User: The target is bacterial elongation factor Tu: MDDFSAYGLPHIKAEVNFLRTDDGGKNCPVRSGYRPNHLVKDDYLTSGTHQYLDKEWVYPGETACANIWFIMPEVYPHTMWPGRIFNLQEASRVVGTVKVLEVYEETLKAIP
The starting antibody Fv, with VH and VL each numbered sequentially, is: VH: QVQLQQWGAGLLKPSETLSLTCAVYGGSLSGYLWSWIRQPPGKGLEWIGEITYRGRTYYNPSLKSRVTISVDTSKNQFSLKLSSVTAADTAVYYCARGTVLISTYRIDNWGQGTLVTVSS VL: DVVMTQSPLSLPVTPGEPASISCRSSQSGFDVPVSGNLDWYLQKPGQSPQLLIYLVSNRASGVPDRFSGSGSGTDFTLKISRVEAEDVGVYYCMQSTYFPHTFGQGTKVEIK

All structures and effects discussed here come from computation, not from experimental measurement.

The first candidate is VH Y59F, in CDR-H2, where Tyr59 makes a backbone hydrogen bond to target Tyr7. What happens?

Reply: Binding is predicted to stay about the same. Phe59 has no steady target contact, so that bond seems dispensable. The starting design remains the reference.

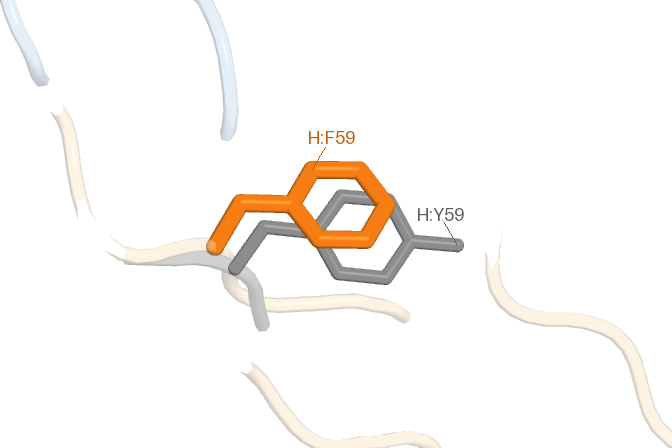
VH Y59F has no target residue near enough to draw; close-ups show old side chains in gray, new ones in orange and target residues in blue. Here and below, any dashes link polar atoms that lie close in one sampled model; the discussion ignores those that don't recur across predictions.

User: VH Val100, in CDR-H3, rests against target Ile71 and Met72. What about V100R?

Reply: This swap is predicted to impair binding severely. The model cannot place the complex reliably, so new contacts are unknown, but a charged side chain probably suits this hydrophobic patch poorly.

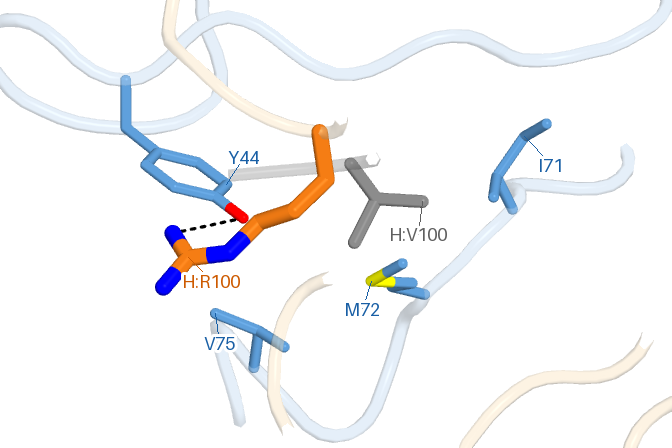
VH V100R is shown with target Tyr44, Ile71, Met72 and Val75.

User: VH Arg56, in CDR-H2, packs against and hydrogen-bonds to target His11, and forms a salt bridge with Glu105. How does R56K fare?

Reply: It is predicted to impair binding greatly, again without a trustworthy pose. Lysine keeps the charge, so arginine's flat guanidinium group, with its several hydrogen-bond donors, may be what matters.

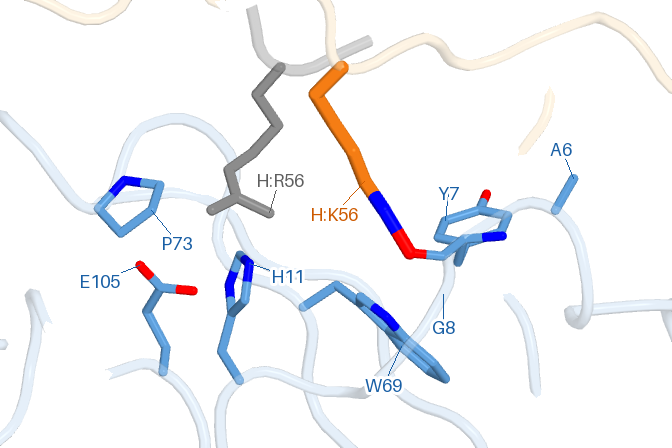
VH R56K appears among target residues including Tyr7, His11 and Glu105.

User: What if VH Tyr59, with its backbone bond to target Tyr7, gets the swap Y59R?

Reply: Predicted binding hardly moves. Like phenylalanine, arginine makes no lasting contact here, suggesting a tolerant position.

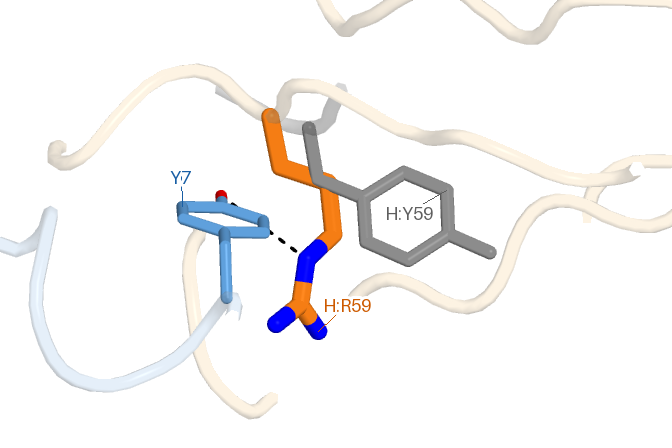
VH Y59R is drawn with target Tyr7.

User: VH Leu101, in CDR-H3, only grazes target Tyr44 and Val75. And L101M?

Reply: No real change is predicted. Met101 just brushes Tyr44, so both side chains are probably too peripheral to contribute much.

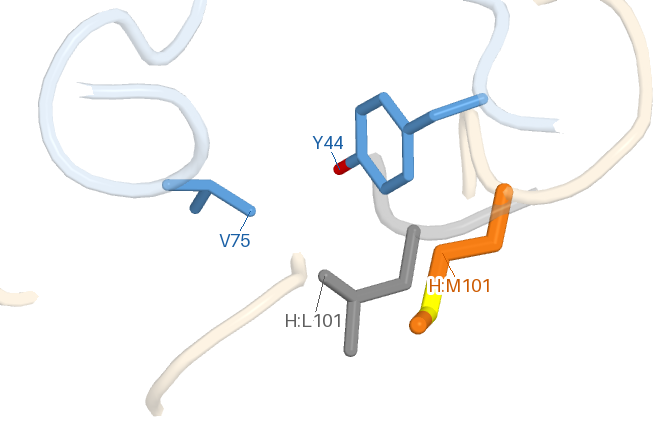
VH L101M is shown with target Tyr44 and Val75.

User: VL His101, in CDR-L3, lies against target Arg35 and hydrogen-bonds to it. What does H101P do?

Reply: It leaves predicted binding about level. Proline loses the bond and scarcely reaches Arg35, perhaps tolerably because VH Glu50 and the backbone of VL Thr97 also hold that residue. The reference is still the starting design.

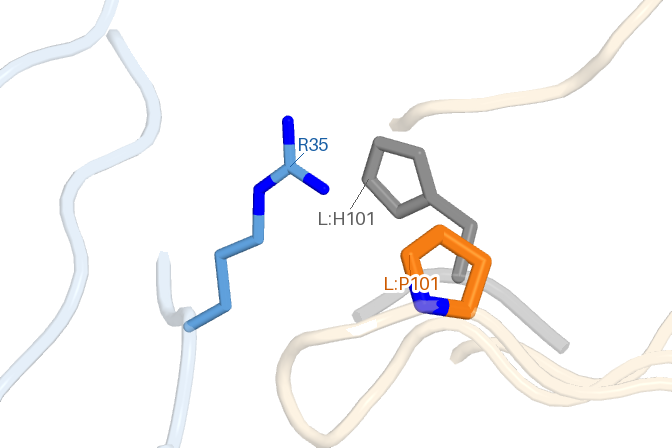
VL H101P appears with target Arg35.

User: The next candidate combines VL F30R and P33D in CDR-L1. Phe30 has no steady contact, and Pro33 sits against target Cys28. What is the result?

Reply: Together they are predicted to improve binding substantially, making this the new reference. Arg30 packs against target Trp57, while Asp33 keeps the Cys28 contact and forms a salt bridge with Lys26. VH Thr104 also meets target Ala91. Charge pairing and arginine's affinity for aromatic rings could both explain the predicted gain, but neither swap is isolated.

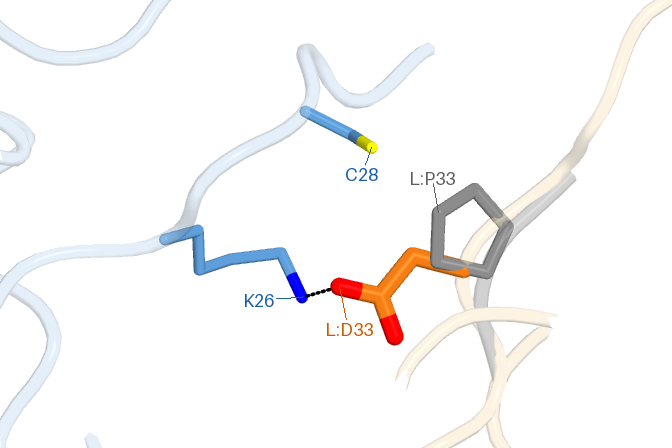
VL P33D is shown with target Lys26 and Cys28.

User: VH Ser103, in CDR-H3, touches target Leu45 and makes a backbone hydrogen bond to Asn37. What about S103G?

Reply: The prediction is essentially unchanged. Glycine keeps the backbone bond but loses the Leu45 contact, which apparently adds little. Serine stays.

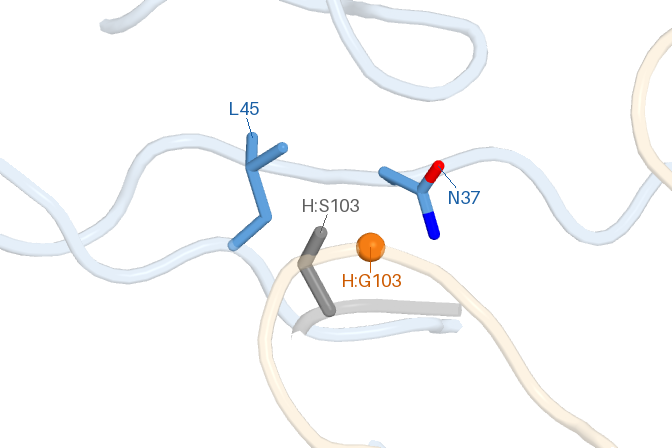
VH S103G is drawn with target Asn37 and Leu45.

User: VL Arg30 contacts target Trp57, and VL Asp33 contacts Lys26 and Cys28. What follows from R30F with D33Y?

Reply: The pair is predicted to impair binding sharply and is dropped. Tyr33 packs against target Asn27 and Cys28 and hydrogen-bonds to Asn27, but the salt bridge disappears. So do the position 30 contact with Trp57 and the contacts of VH Thr104 and VL Leu55 with target Ala91. The loop seems better served by its charged pair, though the blame cannot be divided.

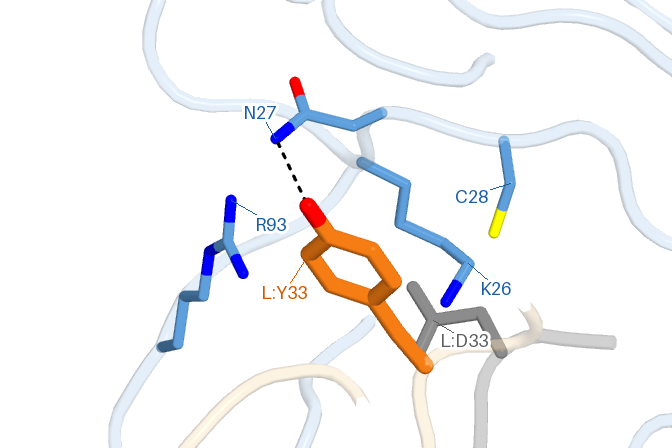
VL D33Y appears with target Lys26, Asn27, Cys28 and Arg93.

User: VL Tyr98, in CDR-L3, nestles against target Arg31, Gly33 and Tyr34. How about Y98F?

Reply: This is predicted to improve binding and becomes the reference. Phe98 contacts target Val30, Arg31 and Tyr34. VL Asp33 engages target Lys26 more closely, and the backbone of VL Gly36 bonds to target Glu90. Some contacts go, including the salt bridge from VH Arg56 to target Glu105. Without its hydroxyl, the ring may settle better beside nonpolar Val30.

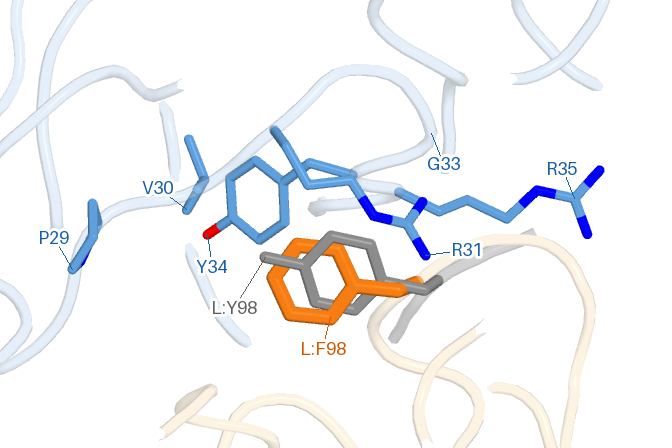
VL Y98F is shown with target residues including Val30, Arg31 and Tyr34.

User: Its neighbor VL Thr97 touches target Tyr34 and pairs backbone to backbone with Arg35. What does T97Y bring?

Reply: It is predicted to impair binding heavily, so threonine stays. Tyr97 keeps those contacts and adds hydrogen bonds to target Lys26, Tyr34 and Glu90, but VL Asp33 loses its whole hold on Lys26. The large ring probably disrupts an arrangement worth more than the new bonds.

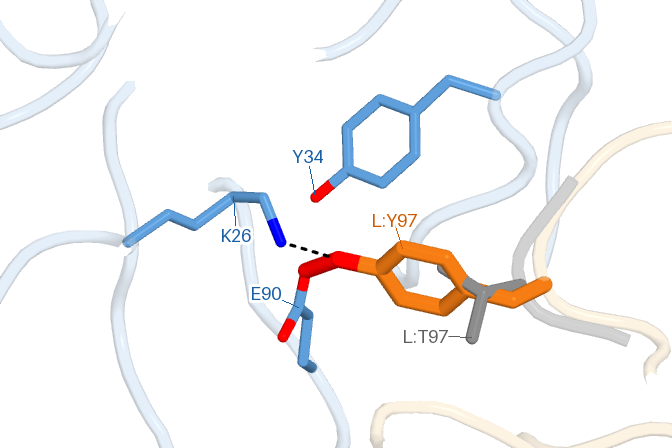
VL T97Y is drawn with target Lys26, Tyr34 and Glu90.

User: VL Phe99, also in CDR-L3, packs against target Tyr7, Gly33 and Arg35, with backbone bonds to Arg31 and Gly33. And F99L?

Reply: Leucine is predicted to improve binding, and this candidate takes over as the reference. Both backbone bonds survive, and the side chain now lies against target Arg35 and Thr49. VL Gln27 gains contact with target Trp57, while VH Val100 loses target Met72. A smaller, flexible hydrophobic group may fit this space more comfortably.

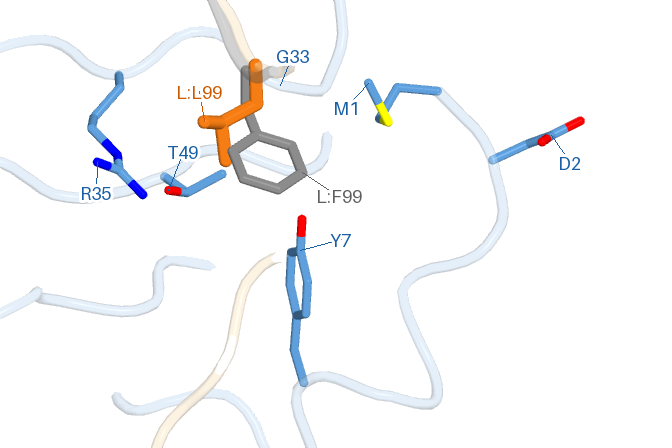
VL F99L appears with target residues including Tyr7, Gly33, Arg35 and Thr49.

User: VL Val32, in CDR-L1, only skims target Cys28 and Trp57. What happens with V32I?

Reply: Binding is predicted to hold steady. Ile32 does pack against Trp57, but one extra carbon seems to add too little. Valine stays.

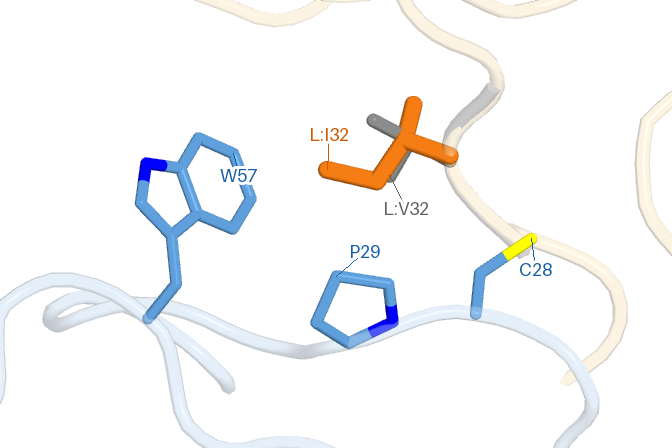
VL V32I is shown with target Cys28, Pro29 and Trp57.

User: VH Tyr105, in CDR-H3, has no persistent target contact. What about Y105W?

Reply: It makes no appreciable predicted difference. Even the larger ring finds no steady partner on the target.

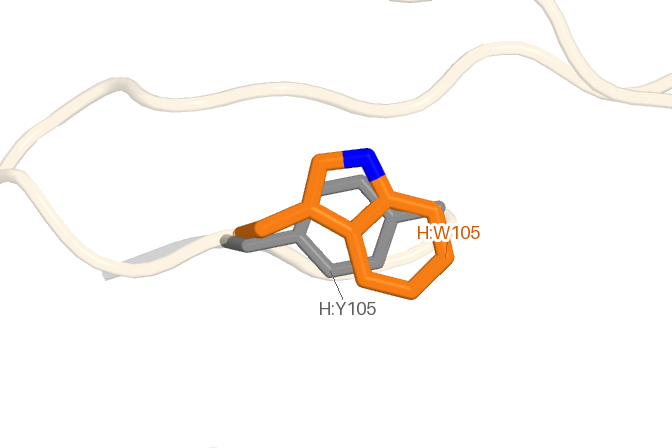
VH Y105W is shown without target residues, as none lies close enough.

User: Another candidate pairs VH V100F with VL V32I. Val100 now touches target Ile71, and Val32 skims Cys28 and Trp57. How does it compare?

Reply: It is predicted to bind about as well as the reference, which stands. Phe100 contacts target Ser47 and Ile71, and Ile32 again meets Trp57. Since a bulky ring is tolerated at VH position 100, arginine's problem there was probably charge more than size.

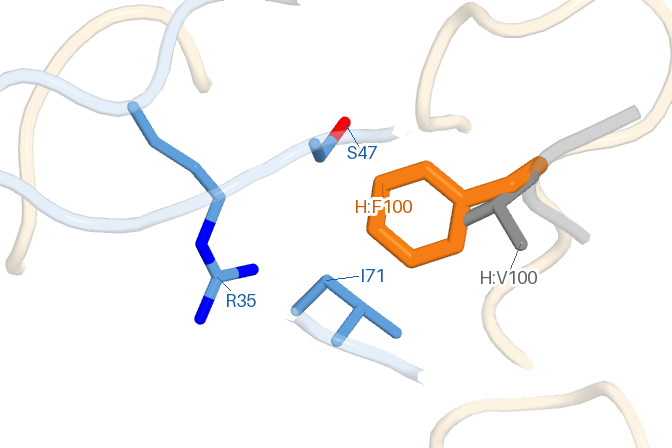
VH V100F is drawn with target Arg35, Ser47 and Ile71.

User: In the current reference, VH Ser103 still contacts target Asn37 and Leu45. What does S103G do here?

Reply: Once more the predicted effect is neutral. This time glycine only grazes Asn37, while VH Thr104 picks up target Ala91, so even the backbone bond appears replaceable.

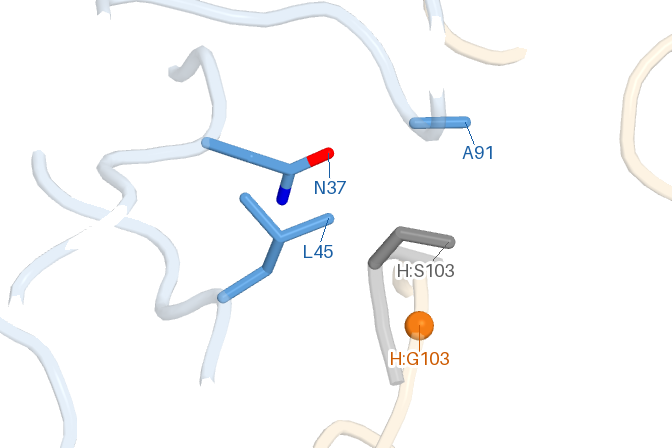
VH S103G appears with target Asn37, Leu45 and Ala91.

User: VH Tyr58, in CDR-H2, leans on target Tyr7. And Y58F?

Reply: Predicted binding remains much the same. Phe58 preserves that packing, and VL Leu99 gains contact with target Met1. The hydroxyl seems unnecessary, but the reference keeps it.

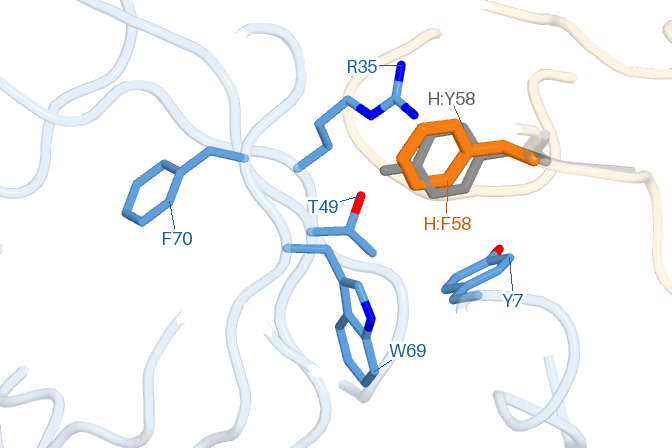
VH Y58F is shown with target residues including Tyr7, Trp69 and Phe70.

User: Which design is best overall, and what does this target want?

Reply: The best carries VL F30R, P33D, Y98F and F99L, and is predicted to bind far better than the start, with a confidently modelled interface.

Its sequence is: VH: QVQLQQWGAGLLKPSETLSLTCAVYGGSLSGYLWSWIRQPPGKGLEWIGEITYRGRTYYNPSLKSRVTISVDTSKNQFSLKLSSVTAADTAVYYCARGTVLISTYRIDNWGQGTLVTVSS VL: DVVMTQSPLSLPVTPGEPASISCRSSQSGRDVDVSGNLDWYLQKPGQSPQLLIYLVSNRASGVPDRFSGSGSGTDFTLKISRVEAEDVGVYYCMQSTFLPHTFGQGTKVEIK

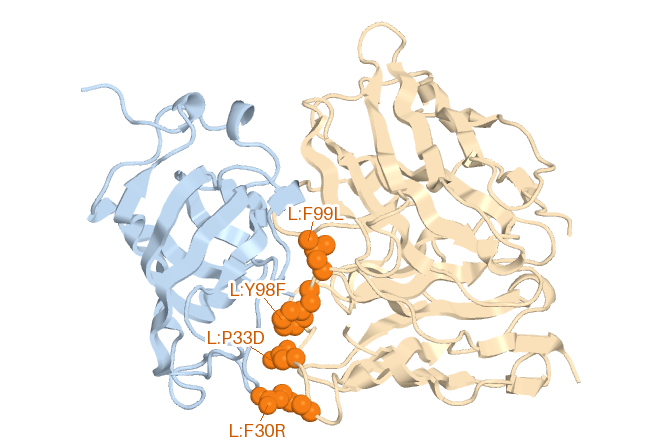
The final complex shows the target in pale blue, the binder in pale orange and the changed side chains as orange spheres.

The predictions favor a CDR-L3 whose backbone bonds to target Arg31, Gly33 and Arg35, with compact threonine at VL 97, phenylalanine at VL 98 and leucine at VL 99. In CDR-L1 they favor Arg30 and Asp33 together, facing target Trp57 and Tyr59, and Lys26, respectively.

On VH, they favor Arg56 against target His11 and a hydrophobic residue at position 100 against Ile71. Glu50 pairs with target Arg35 and Lys64 with Asp3, though neither was varied. VH positions 59, 101, 103 and 105 tolerate the swaps tried.

They argue against arginine at VH 100, lysine at VH 56, tyrosine at VL 97, and replacing the charged CDR-L1 pair with aromatics. Added contacts are not enough for a predicted gain, especially when they cost the hold on target Lys26.